Target, a type II toxin-antitoxin system RelE/ParE family toxin from Hyphomicrobiales: MIQRLAVVLSEGAIADLDSIVTHILDRGGSESVANSFVDRIKVRCGNIGNAPRGGRMRNDIVPGLRTVPFEHSAVIAYIVDDNFVHIVNIFYGGRDYETLMRDGGSSEAS

Starting binder, a nanobody: EVQLVESGGGLVQPGGSLRLSCAASGFSFDDMDQIGWVRRAPGKGEELVAYLNQVIGSTDYADSVKGRFTISADISKNTAYLQMNSLRVEDTAVYYCAKVEYTPFYVKMHWGQGTLVTVSS

Co-folded model of the target and the binder:
Amino acid sequence: MIQRLAVVLSEGAIADLDSIVTHILDRGGSESVANSFVDRIKVRCGNIGNAPRGGRMRNDIVPGLRTVPFEHSAVIAYIVDDNFVHIVNIFYGGRDYETLMRDGGSSEAS
Amino acid sequence: EVQLVESGGGLVQPGGSLRLSCAASGFSFDDMDQIGWVRRAPGKGEELVAYLNQVIGSTDYADSVKGRFTISADISKNTAYLQMNSLRVEDTAVYYCAKVEYTPFYVKMHWGQGTLVTVSS
């Protein structure tokens, strides 16, 4: 019983996309490379809606939290309700997201 | 102040078509907006029938309306639309346009007063 759910991005997840662009540019990447990577993340976010309960359960971090990895460099954190996949945050670099989510779930630009 | 005004509802026979409009005031739609259409039939809960996520460029439909309804937005007219084709009696409901308001862990929807769609012989 797999039903697609609509995908909504939180304010924090939208800010995370901007931060990823900045991070790539700061490391000498081009605007084209940064935009291409973010576009692919957006596609992956949409595809989570096709299998909402397919991500790894992380109830140990936040109740109901699920994660999916992306291209070995990002983690998409989300929760699911009856109508939506809620993209809570998109963490680049991988390892700090557990601490950030335990401390209040907010994503910082920068 | 965010305000959404739905229009275009009415009485229509089964198999007919209607186009609902959702005019925004107090703000402008842009390419980051996440917009939905929700309906409430008498004695039933709310159903998200169509959703447009402009952040990621996706559209989504409830299985009950897929292939019959189409959501769109025209940013230049500050208006979202729901095209409803092949209408059925069970589509009878009050239809609400909704704009998503973001919070860290919750999505809150703003809605207007709604527009009534009655599908009857």

The site centres on a target strand, A6 to L9, with F84 on another strand, I14 and K42 in helices, and R4 and S10 in loops. The nanobody meets it with its three binding loops, CDR1 to CDR3, and framework residue L48. Numbering is sequential along each chain and follows no antibody scheme. All structures and binding changes here are computed predictions, not experimental observations.

## Alanine at 56

Problem: What happens with I to A at position 56, in the binder's CDR2?

Solution: The modelled interaction gets much weaker. I56 rests against target V7, L9 and K42, whereas the variant has no reliable predicted placement. Alanine is probably too small to cover this largely nonpolar patch.

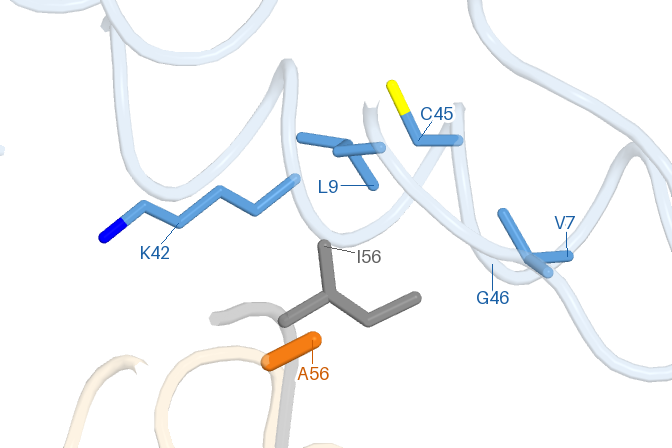
I to A at position 56, overlaid on the earlier pose, with the old side chain gray, the new orange, and target V7, L9, K42, C45 and G46 blue. Dashes in these pictures mark polar contacts in a single prediction; the description keeps to bonds found in a majority of the models.

## Glutamine at 53

Problem: How does N to Q at position 53, also in CDR2, fare?

Solution: It is inferior by the score. N53 hydrogen bonds to the backbone of target V7; with glutamine, the binding arrangement is uncertain. The extra carbon may carry the amide past its partner.

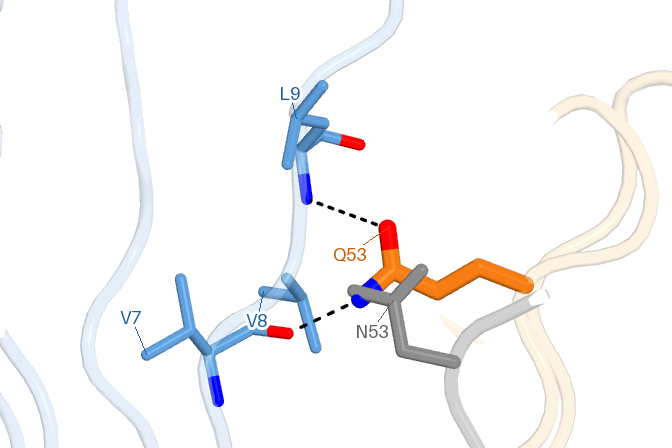
N to Q at position 53, beside target V7, V8 and L9.

## Tryptophan at 57

Problem: What follows from G to W at position 57 in CDR2?

Solution: The predicted effect is positive, and this becomes the best design so far. Neither residue touches the target consistently in this comparison, so contacts do not explain the gain.

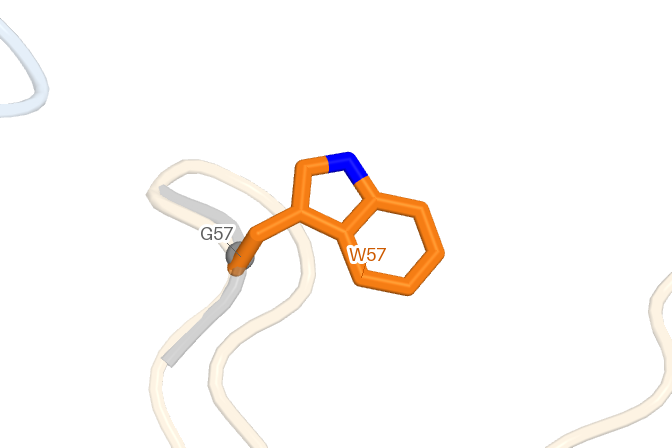
G to W at position 57, with no target residue close enough to draw.

## Tryptophan at 56

Problem: And next door, I to W at position 56?

Solution: This variant is far inferior by the score. Isoleucine sits against target V7, L9, K42 and C45, while tryptophan yields no dependable pose. Its rings may be too bulky for the space.

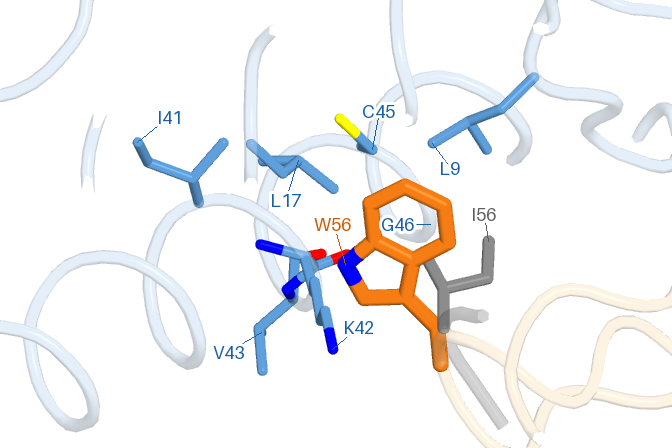
I to W at position 56, overlaid on the earlier pose, near target L9, L17, K42 and C45.

## Histidine at 53

Problem: What does N to H at position 53 do?

Solution: The predicted effect is strongly negative, and the binder cannot be placed with confidence. Histidine can form hydrogen bonds, but its ring presumably cannot match asparagine's geometry at the target's V7 backbone.

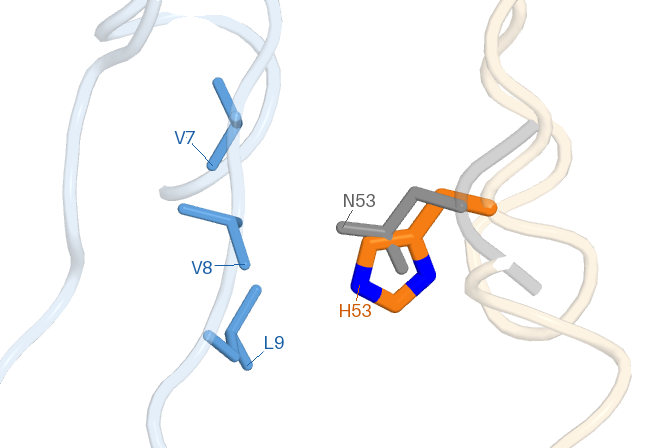
N to H at position 53, overlaid on the earlier pose, near target V7, V8 and L9.

## Threonine at 101

Problem: In CDR3, how does E to T at position 101 compare?

Solution: It is superior by the score and is kept alongside W57. E101 lies near target E11, and both are negatively charged. Neutral threonine makes no lasting contact, which suggests relief of repulsion. Binder V107 also gains target H86, while binder Y102 leaves target V8.

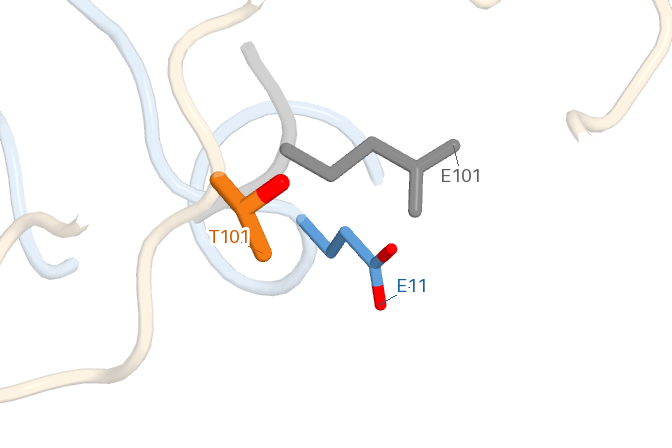
E to T at position 101, beside target E11.

## Valine at 51, aspartate at 56

Problem: What if CDR2 takes both Y to V at position 51 and I to D at position 56?

Solution: The modelled interaction becomes far weaker. Y51 covers target A6 and F84, and I56 covers target V7, L9 and K42, but the variant's placement is unresolved. Losing a ring and putting a charge on a nonpolar patch could both hurt; this pair cannot separate them.

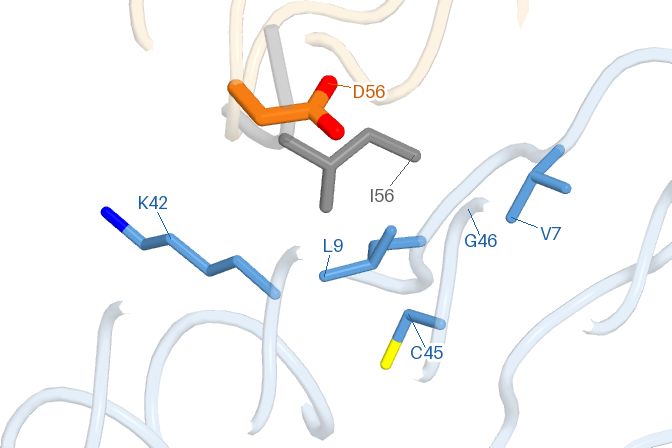
I to D at position 56, overlaid on the earlier pose, near target V7, L9 and K42.

## Aspartate at 52, glycine at 105

Problem: What if L to D at position 52 in CDR2 accompanies F to G at position 105 in CDR3?

Solution: The variant is far superior by the score, and both mutations carry forward. Position 52 has no stable target contact before or after, and glycine gives up F105's contact with target V62. Binder L48 gains target N83, and binder Y102 trades target L9 and H86 for I79. The loops may settle more favorably, but neither mutation can be credited alone.

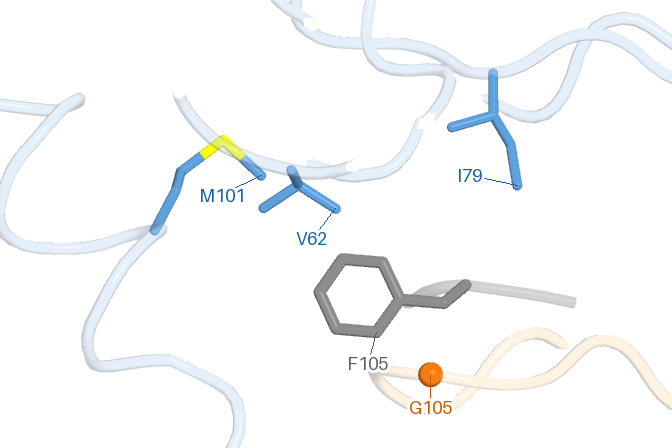
F to G at position 105, with target V62, I79 and M101.

## Leucine at 56

Problem: How much difference does I to L at position 56 make?

Solution: The predicted effect is large and negative. Both isomers touch target V7, L9, K42 and C45, so the contacts offer no explanation. Isoleucine's branch near the backbone may suit the patch or the loop's shape.

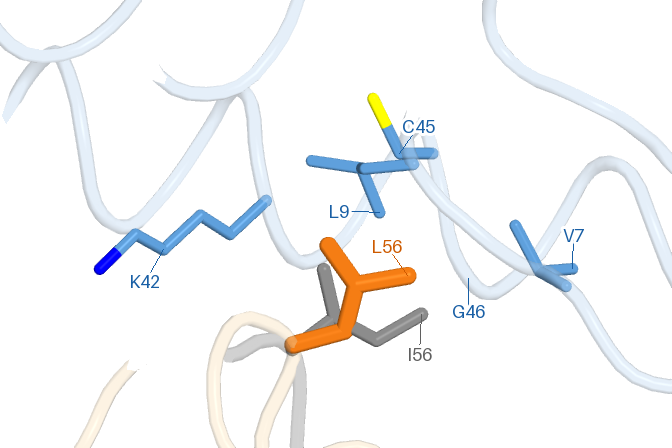
I to L at position 56, among target V7, L9, K42 and C45.

## Threonine at 58

Problem: Where does S to T at position 58, in CDR2, rank?

Solution: It is about level by the score, so serine stays. A hydrogen bond to target R4 gives way to glancing contact with R4 and G46, suggesting that this bond is dispensable.

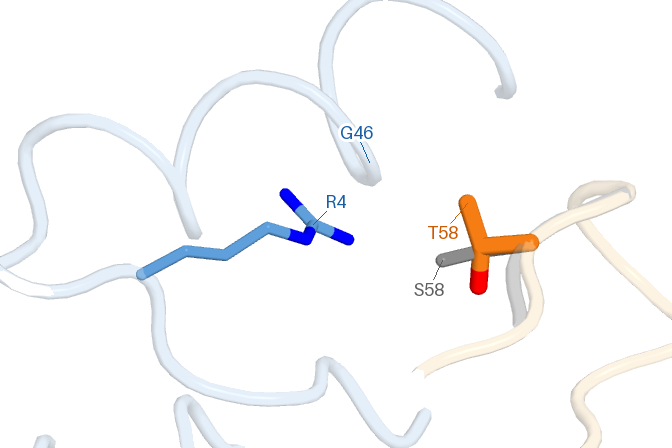
S to T at position 58, near target R4 and G46.

## Valine at 51

Problem: What does Y to V at position 51 do alone?

Solution: The modelled interaction gets much weaker. Tyrosine spans target A6, V8 and F84; valine reaches only A6, probably leaving nonpolar surface uncovered. Binder L48 and V100 lose target N83 and F84 respectively, and new contacts with target I14, V8 and E11 do not compensate.

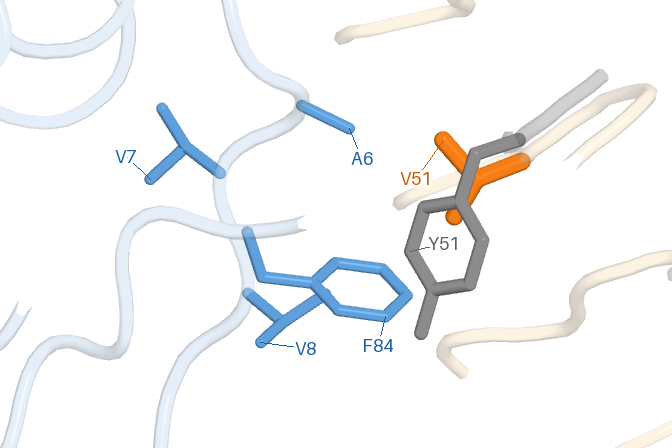
Y to V at position 51, with target A6, V7, V8 and F84.

## Tryptophan at 58

Problem: How about S to W at position 58?

Solution: By the score, it is far inferior. Tryptophan replaces the hydrogen bond to target R4 with packing against R4 and A6, and binder D60 loses its own packing on both. The ring may crowd D60 aside.

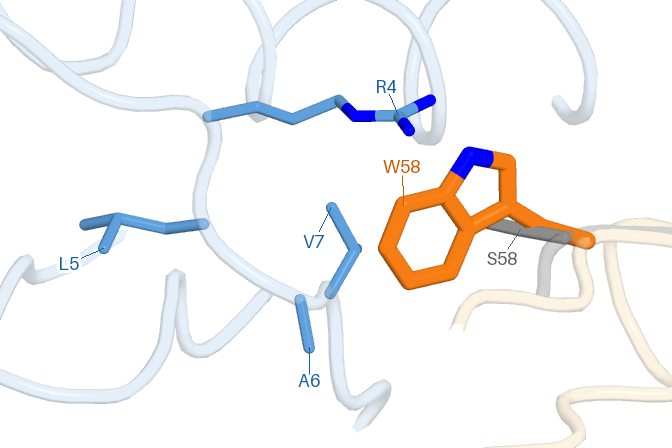
S to W at position 58, beside target R4, L5, A6 and V7.

## Aspartate at 104

Problem: What comes of P to D at position 104 in CDR3?

Solution: The predicted effect is neutral, and proline stays. It only grazes target G104 and G105, and aspartate finds no regular partner, so little seems to depend on this side chain.

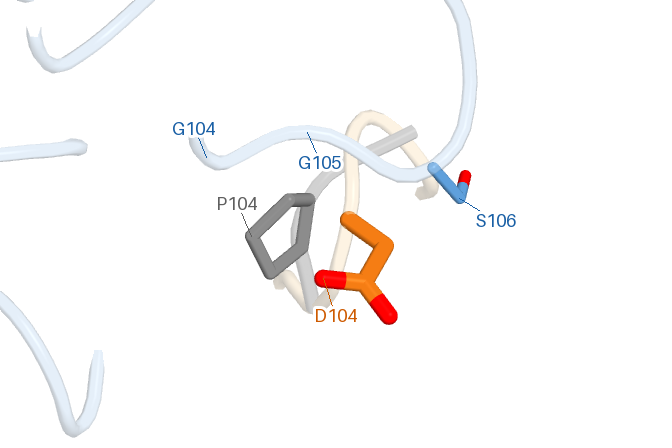
P to D at position 104, near target G104, G105 and S106.

## Serine at 53

Problem: How does N to S at position 53 turn out?

Solution: A much weaker modelled interaction results. Serine merely brushes target V7, without asparagine's backbone hydrogen bond, and contacts shift elsewhere. It is probably too short to make that bond.

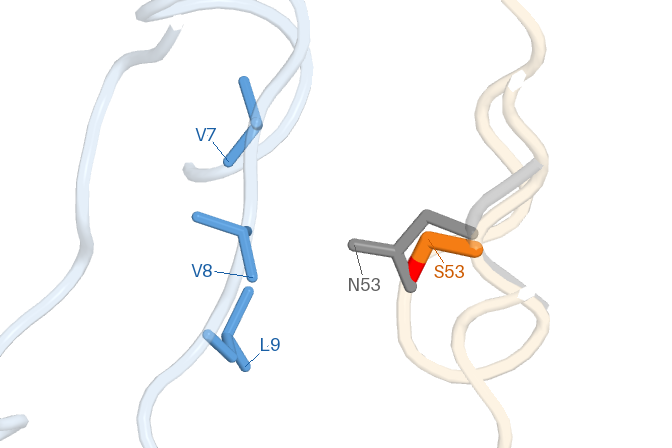
N to S at position 53, beside target V7, V8 and L9.

## Asparagine at 34

Problem: In CDR1, what is the effect of Q to N at position 34?

Solution: The predicted effect is sharply negative. Q34 lies against target L9 and hydrogen bonds to its backbone, whereas asparagine holds no steady contact. One carbon shorter, the same amide apparently cannot reach.

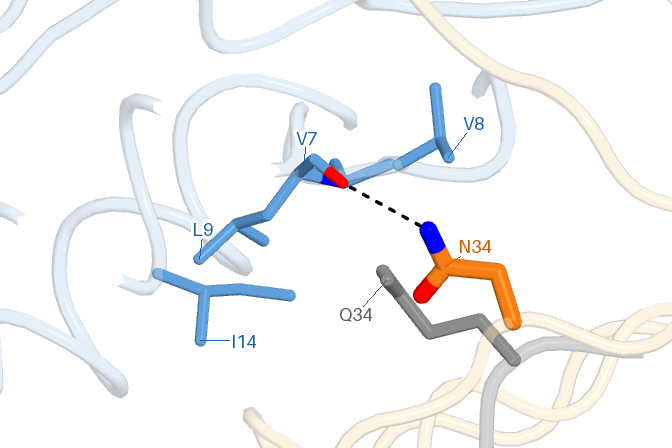
Q to N at position 34, with target V7, V8, L9 and I14.

## Isoleucine at 102

Problem: Where does Y to I at position 102, in CDR3, leave the design?

Solution: It is inferior by the score. Both residues touch target S10, but isoleucine exchanges target I79 and V88 for V8 and H86. The longer aromatic side chain may be better at reaching the first pair.

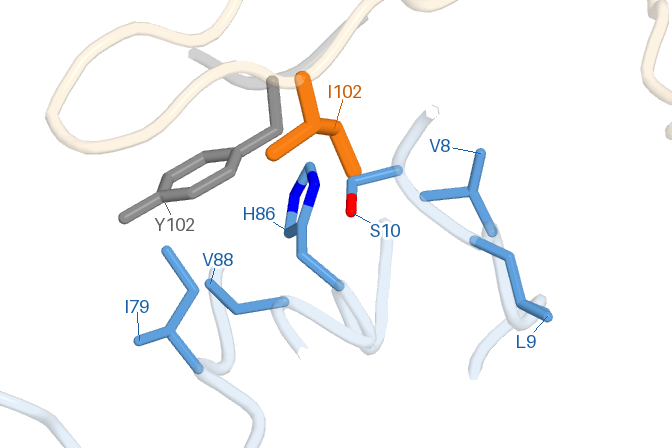
Y to I at position 102, among target V8, S10, I79, H86 and V88.

## Isoleucine at 107

Problem: And V to I at position 107, in the same loop?

Solution: The modelled interaction is essentially unchanged, so valine stays. Isoleucine keeps the contact with target H86 and adds I79, a reminder that an extra contact need not bring a gain.

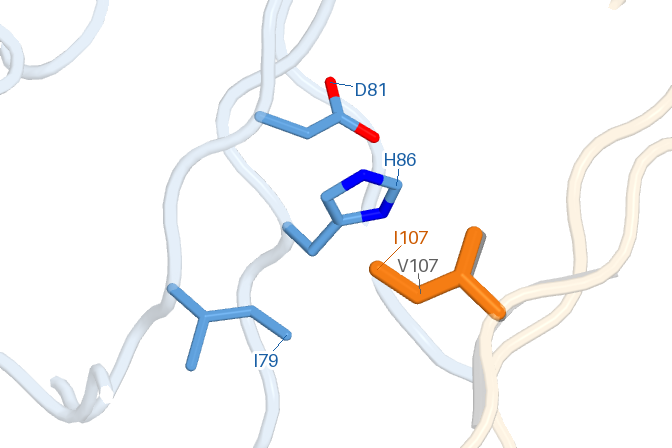
V to I at position 107, near target I79, D81 and H86.

## Phenylalanine at 51, glutamate at 57

Problem: What happens when Y to F at position 51 joins W to E at position 57?

Solution: The predicted effect is negative. Phenylalanine retains target A6, V8 and F84. W57 by now leans on target D39 and K42, contacts that glutamate loses, while binder V100 and Y102 change partners. Lost tryptophan packing is a plausible cause, but tyrosine's missing hydroxyl may also matter.

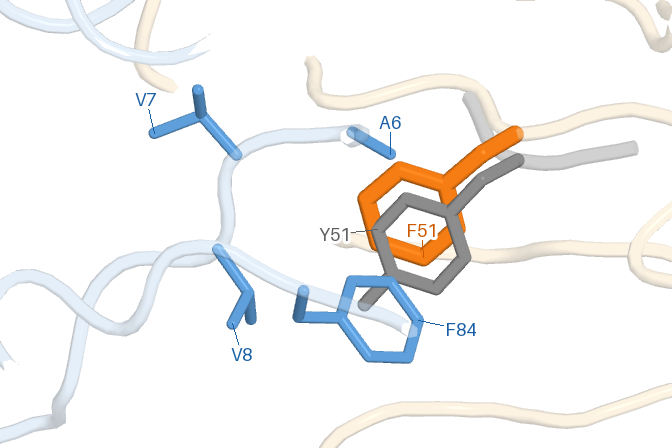
Y to F at position 51, with target A6, V7, V8 and F84.

## What the target wants

The best design overall: EVQLVESGGGLVQPGGSLRLSCAASGFSFDDMDQIGWVRRAPGKGEELVAYDNQVIWSTDYADSVKGRFTISADISKNTAYLQMNSLRVEDTAVYYCAKVTYTPGYVKMHWGQGTLVTVSS

It carries G to W at position 57, E to T at position 101, L to D at position 52 and F to G at position 105. It is far superior to the start by the score, and its interface is predicted with confidence.

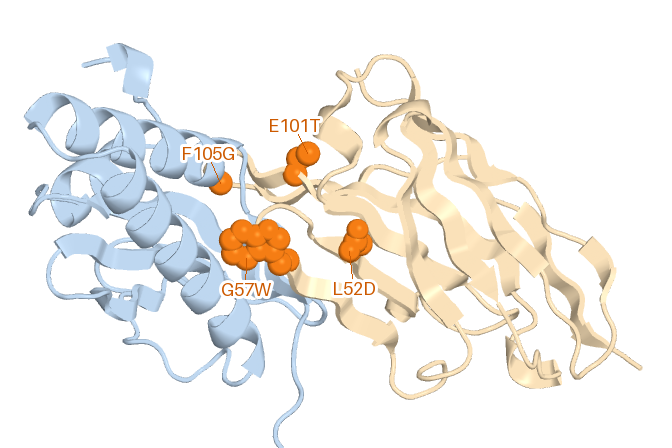
The final complex, with the target pale blue, the binder pale orange and the side chains that differ from the start as orange spheres.

The predictions favor a binder that meets the target strand's backbone with amides of the proper length: Q34 for target L9 and N53 for target V7. Around these, they favor isoleucine at 56 between strand and helix, an aromatic ring at 51 over target A6, V8 and F84, and tyrosine at 102 against target S10, I79 and V88. Binder D60 keeps a salt bridge with target R4, though no variant tests it.

They also favor tryptophan at 57, a small residue at 58, neutral threonine at 101, and D52 with G105 as a pair. They disfavor negative charge near target E11, bulk at 58, loss of the ring at 51 or 102, and even conservative replacements at 34, 53 and 56.